# Fitting a minibinder to a Bacillales peroxiredoxin family protein

The target is a peroxiredoxin family protein from Bacillales, or possibly one domain of it.

Target: MEKKKVVVMALHDQLESAYPPLNVAVGAASSGADVILAFSRRGVNILDKRYVSVPSEDLEYLSNALNDFGVSSVHDLLGIAVEMGAQLYVVDLDVNDRFDFIHPAEQVPIKWLLNEAASADLFMHF

Starting design: MRTIRIETRPFKNENGDDLVLATFYIEGDGRRREQEAIMKEESADEFLEIIFLFLLFQFILFFLR

Modelled complex:
């Protein structure tokens, strides 16, 4: 059985930007793929224990809508992705940043990630 | 009315790999958004299904108003 490789980048931390990369990661892991889930730029905030998912200004209704549909929180969904074997990476992290990550993540240079993406069976960024 | 349309465009990279660029066009209430995915041609049907099933709900919600 051949395992597929999936690379997903999370670049933004607004509520509506955080869910898609996590959903793709869970979906791909569920079908047996090796998943690389990389956080970069503002997306790194998603890994922080203090993260609060705030929608963009014109999308404030989303918090209530997601709650009404019983959708898992961003951190709950991230935990599911990790439980299913998604491997977490942080791209080009500044060591002076004040993060308290909820899950271990390996720091990697962007060049490494782009090489992984170039050979991946699926690559998406959000 | 909300619609999601997928366009696929095959291409080869410098290594000769057969790839597909899939573009998801999400349109509703005068708003348009695009999402791209790059995948190997041999895996495209499988991954398009995964993307459709897990993101359809969020595509609709996130591009409303």
């Amino acid at each position: 059985m051949e395992k597929k490789k999936v690379v997903v980048m999370a670049l933004h931390d607004q509520l509506e930007s955080a869910y898609p990369p996590l959903n793709v990661a869970v979906g791909a892991a569920s079908s047996g793929a090796d998943v690389i889930l990389a956080f970069s730029r503002r997306g790194v905030n998603i890994l922080d224990k203090r993260y609060v998912s705030v929608p963009s200004e014109d999308l404030e209704y989303l918090s209530n809508a997601l709650n009404d549909f019983g959708v898992s929180s961003v951190h709950d969904l991230l935990g599911i992705a990790v439980e299913m074997g998604a491997q977490l990476y942080v791209v080009d992290l500044d060591v002076n940043d004040r993060f308290d990550f909820i899950h271990p993540a390996e720091q990697v240079p962007i060049k490494w990630l782009l090489n992984e993406a170039a050979s991946a069976d699926l690559f998406m960024h959000f | 009315m909300r619609t999601i349309r997928i366009e696929t465009r095959p291409f080869k990279n410098e290594n000769g790999d057969d790839l597909v660029l899939a573009t998801f066009y999400i349109e509703g209430d005068g708003r348009r958004r695009e999402q791209e995915a790059i995948m190997k041609e041999e895996s495209a049907d499988e991954f398009l299904e995964i993307i459709f099933l897990f993101l359809l709900f969020q595509f609709i919600l996130f591009f409303l108003r």

This 65-residue binder lays its third strand alongside the target, with Ile38 and Lys40 making backbone hydrogen bonds to target Phe123 and Asp121. Its helix runs from target Lys4, past Gly27 and Pro20, toward Tyr61. All structures and binding effects here are computed, not measured, and may be mistaken.

Each mutant is built on the best design so far and compared with it. Replacements always refer to the binder.

## 1. F62E/R65Q

Binder Phe62, late in the helix, contacts target Glu16, Tyr19, Pro20, Leu62 and Leu66, while the binder's loop residue Arg65 leans on target Tyr61. With both replaced, computed binding goes up, and the pair is kept.

Glu62 trades the ring's contacts for a backbone hydrogen bond to target Tyr61, which Gln65 still touches. Binder Gln58 shifts from target Asn23 to Pro20. The helix end may settle better, though neither replacement can be credited alone.

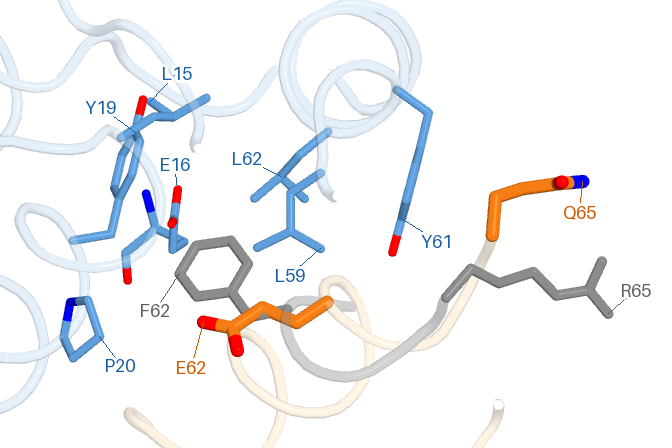
F62E/R65Q near target Tyr19, Pro20 and Tyr61, with old side chains gray, new ones orange and target residues blue. Dashes in these pictures mark polar contacts in a single prediction; some don't hold up in repeat predictions, and the text doesn't count them.

## 2. R33K/E46N/F63L

Binder Arg33, on the third strand, has no lasting target contact. In the helix, Glu46 grazes target Lys4 and Ser31, and Phe63 grazes target Tyr61. The mutant ranks far worse.

It cannot be placed reliably on the target, a loss that such faint contacts do not explain.

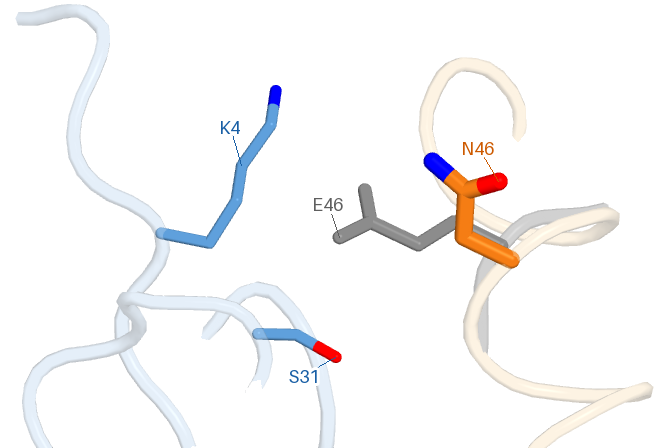
E46N beside target Lys4 and Ser31.

## 3. E42V/E62Y

Binder Glu42, early in the helix, sits near the like-charged target Asp121, and Glu62 makes the backbone bond to target Tyr61. Computed binding drops sharply.

No dependable binding position emerges. Removing a repulsion should help in principle, so valine's poor fit in helices or tyrosine's bulk may outweigh it.

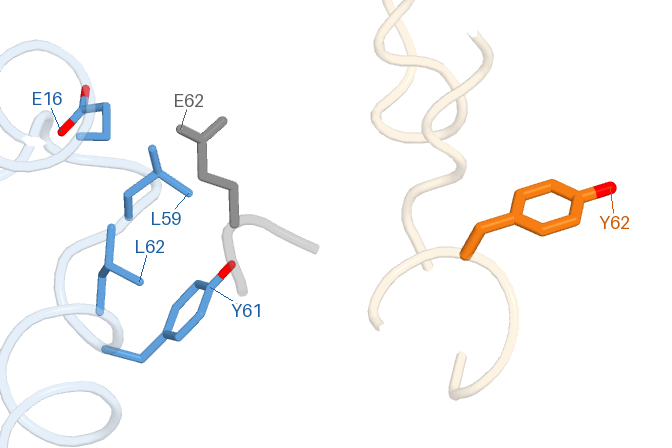
E62Y, overlaid on the earlier design's pose, near target Glu16, Leu59 and Tyr61.

## 4. F47V/L55M

In the binder helix, Phe47 rests against target Lys4, Val6, Asp121 and Leu122, and Leu55 against target Pro20, Val24 and Phe126. This pair is predicted to bind far worse.

The arrangement of the complex is uncertain. Valine probably cannot fill the ring's space, although methionine may share the blame.

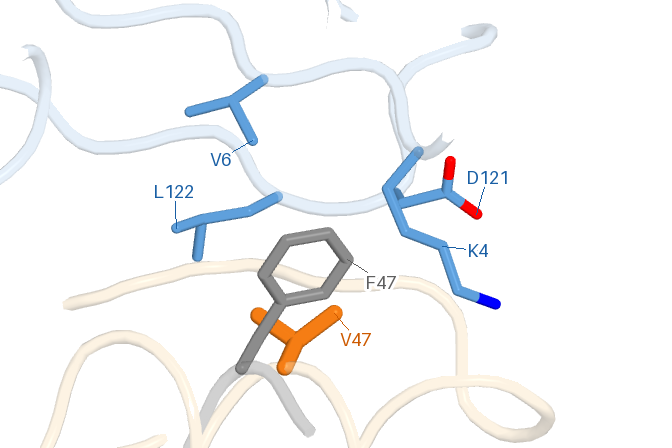
F47V among target Lys4, Val6, Asp121 and Leu122.

## 5. E62D/F63M

Binder Glu62 bonds through the backbone to target Tyr61, which Phe63 only brushes. Replacing them is predicted to weaken binding greatly.

There is no trustworthy structure to inspect. Aspartate keeps the charge but is shorter and less suited to helices, which might unsettle this end.

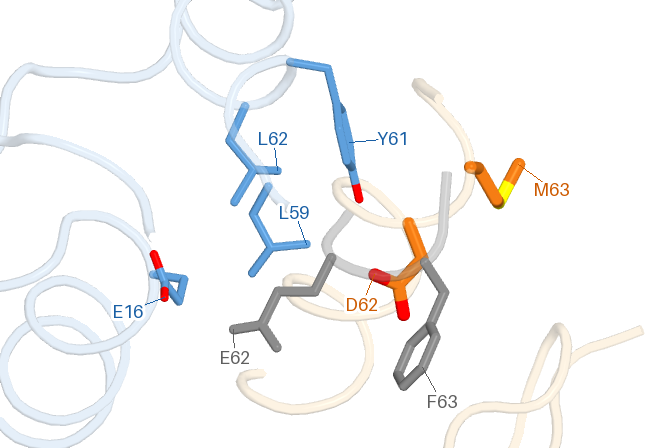
E62D/F63M near target Leu59, Tyr61 and Leu62.

## 6. M39S/K40R/I51Y

Binder Met39 touches target Leu122, Lys40 adds a salt bridge to its backbone bond with target Asp121, and the helix's Ile51 meets target Met124. The result ranks much worse.

Its placement is unresolved. Serine removes hydrophobic surface and tyrosine adds bulk, and either could disturb the fit against the target strand.

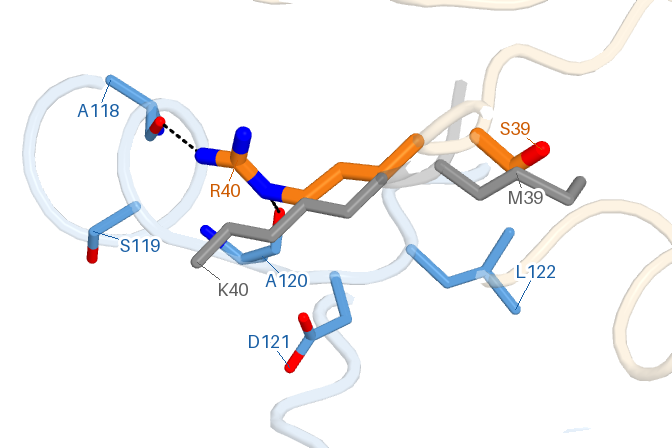
K40R/M39S beside target Ala120, Asp121 and Leu122.

## 7. E36N/E46D/L55N

Binder Glu36 skims target Met124, and Glu46 skims target Lys4 and Ser31. Leu55 covers target Pro20, Val24 and Phe126. Computed binding goes down steeply.

Asn36 still skims Met124, Asp46 has no steady partner, and Asn55 retains only Pro20. A polar amide on this hydrophobic patch is a plausible cause, though it is not tested alone.

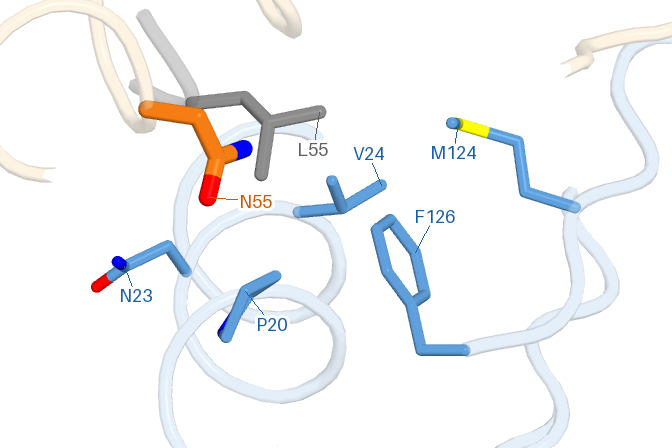
L55N facing target Pro20, Val24 and Phe126.

## 8. I50V

Binder Ile50 lies in the helix over target Gly27. The mutant is predicted to bind much worse.

It finds no convincing position. Glycine has no side chain to close a gap, so lost reach may matter, but the contacts cannot explain so large an effect from one methyl group.

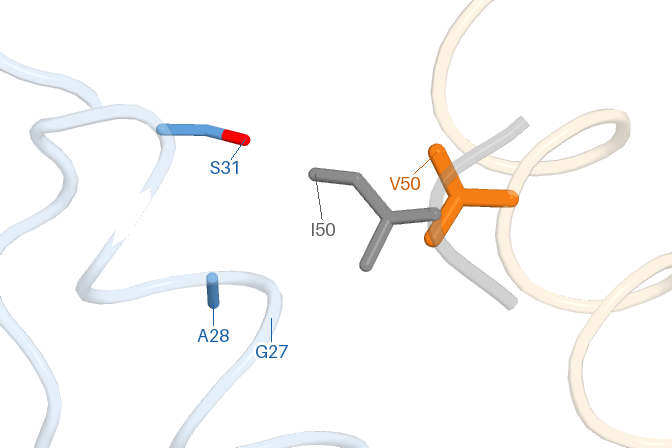
I50V opposite target Gly27, Ala28 and Ser31.

## 9. E46Q/F54A/L61F

Along the binder helix, Glu46 grazes target Lys4 and Ser31, Phe54 covers target Asn23 and Gly27, and Leu61 meets target Leu66 and Phe69. This combination ranks better and becomes the best design so far.

Gln46 hydrogen-bonds to target Ser31, Ala54 fits against target Asn23 and Val24, and Phe61 reaches target Leu62, Ala65, Leu66 and Val71. Binder Phe57 gains target Tyr19 and Leu66, while Glu62 swaps its bond to target Tyr61 for packing. A smaller residue mid-helix may let the rings farther along engage, but the individual contributions are unknown.

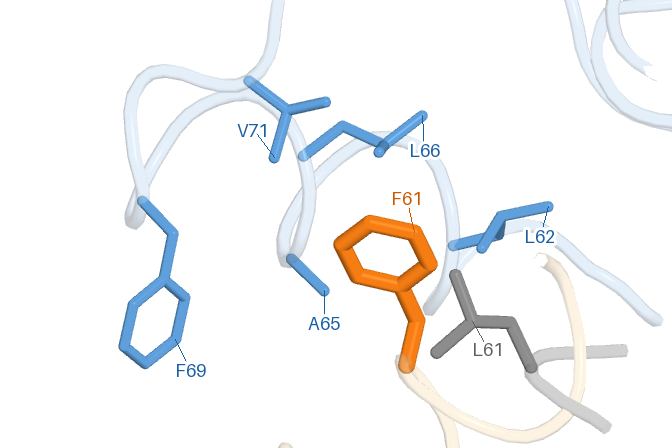
L61F among target Leu62, Ala65, Leu66, Phe69 and Val71.

## 10. I26L/E49P/I51V

Binder Ile26, on the second strand, and Glu49, in the helix, have no regular target partners. Ile51 touches target Leu122 and Met124. Together, the replacements are predicted to strengthen binding, and they carry forward.

Val51 keeps those contacts, while Leu26 and Pro49 stay clear of the target. Binder Ser43 gains a hydrogen bond to target Asp121, Phe47 moves from Asp121 toward target Ala33, and Glu42 loses a salt bridge with target Lys4. Proline often bends a helix, so the group may act by reseating it.

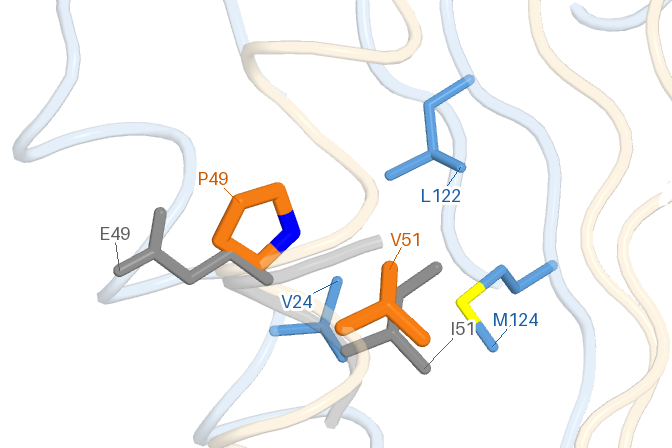
I51V/E49P with target Val24, Leu122 and Met124.

## 11. I50V

Binder Ile50 still lies over target Gly27, now in a remodelled helix. Computed binding is essentially unchanged, and isoleucine stays.

Val50 holds the same contact, and binder Gln46 gains a hydrogen bond to the backbone of target Ser31. The contrast with mutant 8 suggests that this replacement's cost depends on the surrounding design.

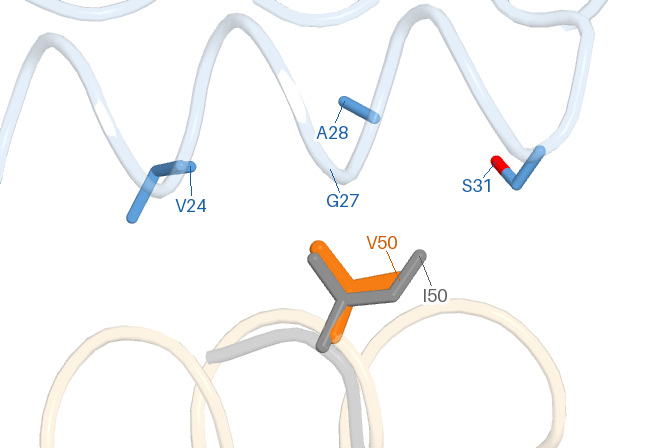
I50V near target Val24, Gly27 and Ala28.

## 12. K40F

Binder Lys40 meets target Asp121 through packing, a backbone bond and a salt bridge. With phenylalanine here, the design is predicted to bind worse.

Phe40 preserves the backbone bond and touches target Ala120 and Asp121. The added packing apparently cannot repay the lost charge pairing.

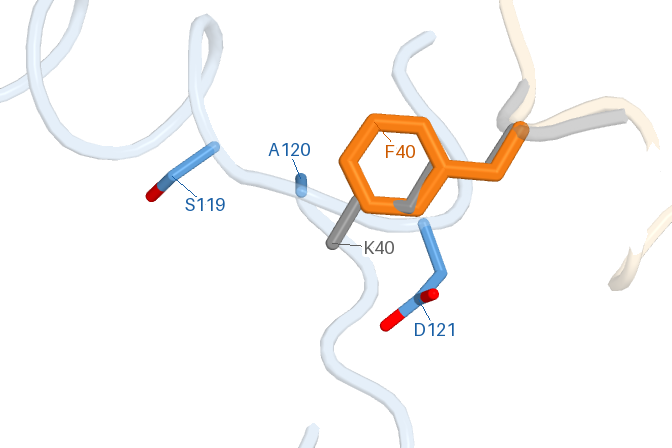
K40F beside target Ser119, Ala120 and Asp121.

## 13. Q35Y

Binder Gln35, on the third strand, touches target Met124 and Phe126 and hydrogen-bonds to the backbone of target His125. Computed binding goes up, and the replacement is retained.

Tyr35 keeps only Phe126. Binder Ile50 gains target Ala28, while Gln58 and Phe61 lose packing with target Glu16 and Leu62, respectively. Contact between aromatic rings may be worth more here than the lost hydrogen bond.

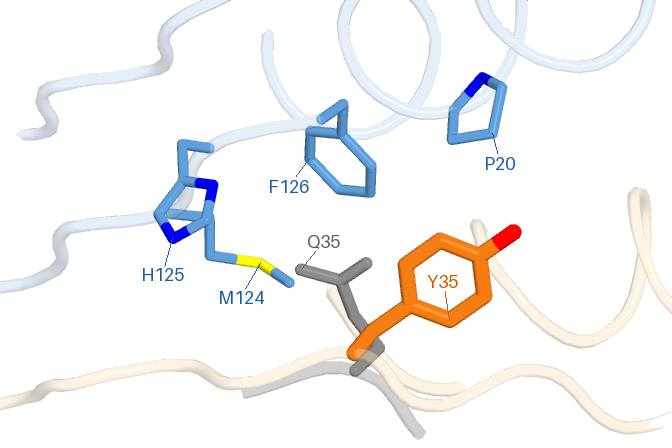
Q35Y beside target Met124, His125 and Phe126.

## 14. Q58Y

In the binder helix, Gln58 hydrogen-bonds to the backbone of target Glu16 and rests on target Pro20. The mutant ranks worse.

Tyr58 keeps both interactions and adds packing against Glu16, and binder Ala54, Phe61 and Glu62 also gain contacts. These changes do not explain the decline.

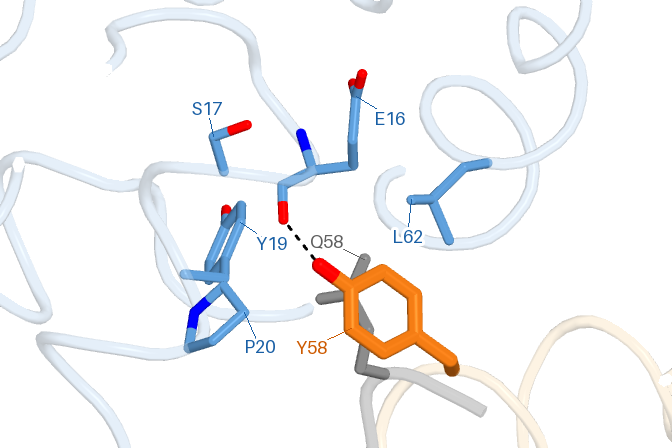
Q58Y near target Glu16, Tyr19 and Pro20.

## 15. R31K/R33L/L55Y

Binder Arg31 forms a salt bridge with target Asp58, and Arg33 brushes target Glu16 and Leu59. Leu55 now only grazes target Pro20 and Phe126. These replacements are predicted to weaken binding severely.

Lys31 and Leu33 make no stable target contact. Tyr55 presses against target Met124 and Phe126, while binder Ile50 loses target Ala28 and Glu62 loses a backbone bond to target Tyr61. The missing salt bridge or a helix displaced by tyrosine could be responsible.

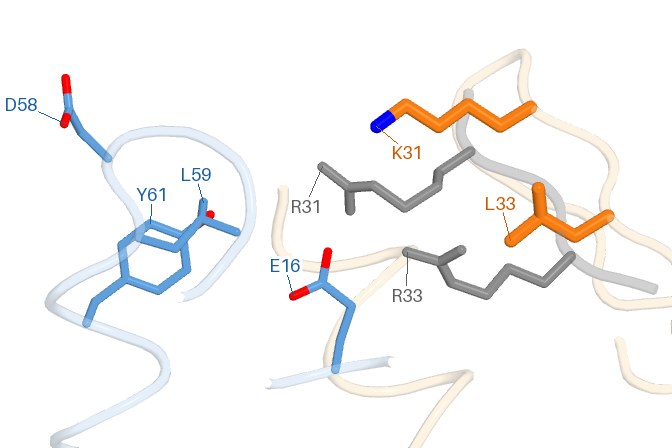
R31K/R33L near target Glu16, Asp58 and Leu59.

## 16. A37L/K40S/F47Y

Binder Ala37 sits against target Met124, Lys40 pairs with target Asp121, and Phe47 nestles among target Lys4, Val6, Ala33 and Leu122. Computed binding falls a long way.

The modelled position is unreliable. Serine cannot form the salt bridge, leucine may crowd the strands, and tyrosine may bury a hydroxyl in a largely hydrophobic site.

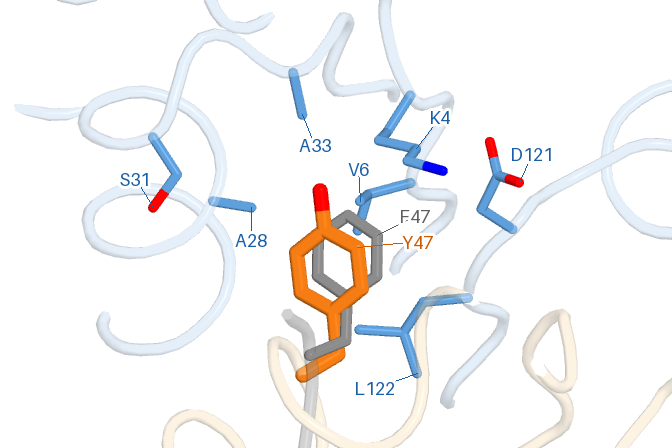
F47Y among target Lys4, Val6, Ala33 and Leu122.

## What this target wants from a binder

The best design overall is mutant 13, carrying I26L/Q35Y/E46Q/E49P/I51V/F54A/L61F/F62E/R65Q. It ranks far better than the start, and its interface is predicted with confidence.

Final design: MRTIRIETRPFKNENGDDLVLATFYLEGDGRRREYEAIMKEESADQFLPIVFLALLFQFIFEFLQ

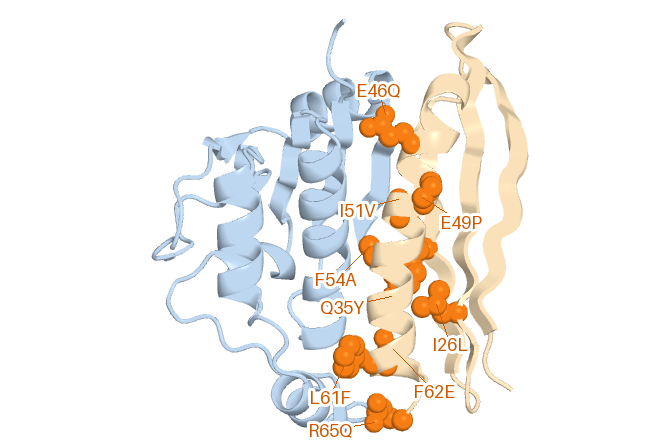
The final complex, with the target pale blue, the binder pale orange and side chains that differ from the start as orange spheres.

The predictions favor a binder strand paired with target Asp121 and Phe123 through positions 40 and 38. Single replacements support lysine at 40 for the salt bridge, tyrosine at 35 against target Phe126, and glutamine over tyrosine at 58.

Evidence elsewhere comes mostly from combined replacements. Along the binder helix, the favored design has phenylalanine at 47 by target Val6 and Leu122, aliphatic side chains at 50 and 51, alanine at 54 against target Asn23 and Val24, and aromatic rings at 57 and 61 near target Tyr19 and Leu66. At the edges, binder Arg31, Gln46 and Glu62 make polar contacts with target Asp58, Ser31 and Tyr61.

The predictions discourage removing the charge at binder position 40. They also caution against replacing Arg31, Phe47 or Leu55, although none is changed alone, and against adding bulk merely to gain contacts.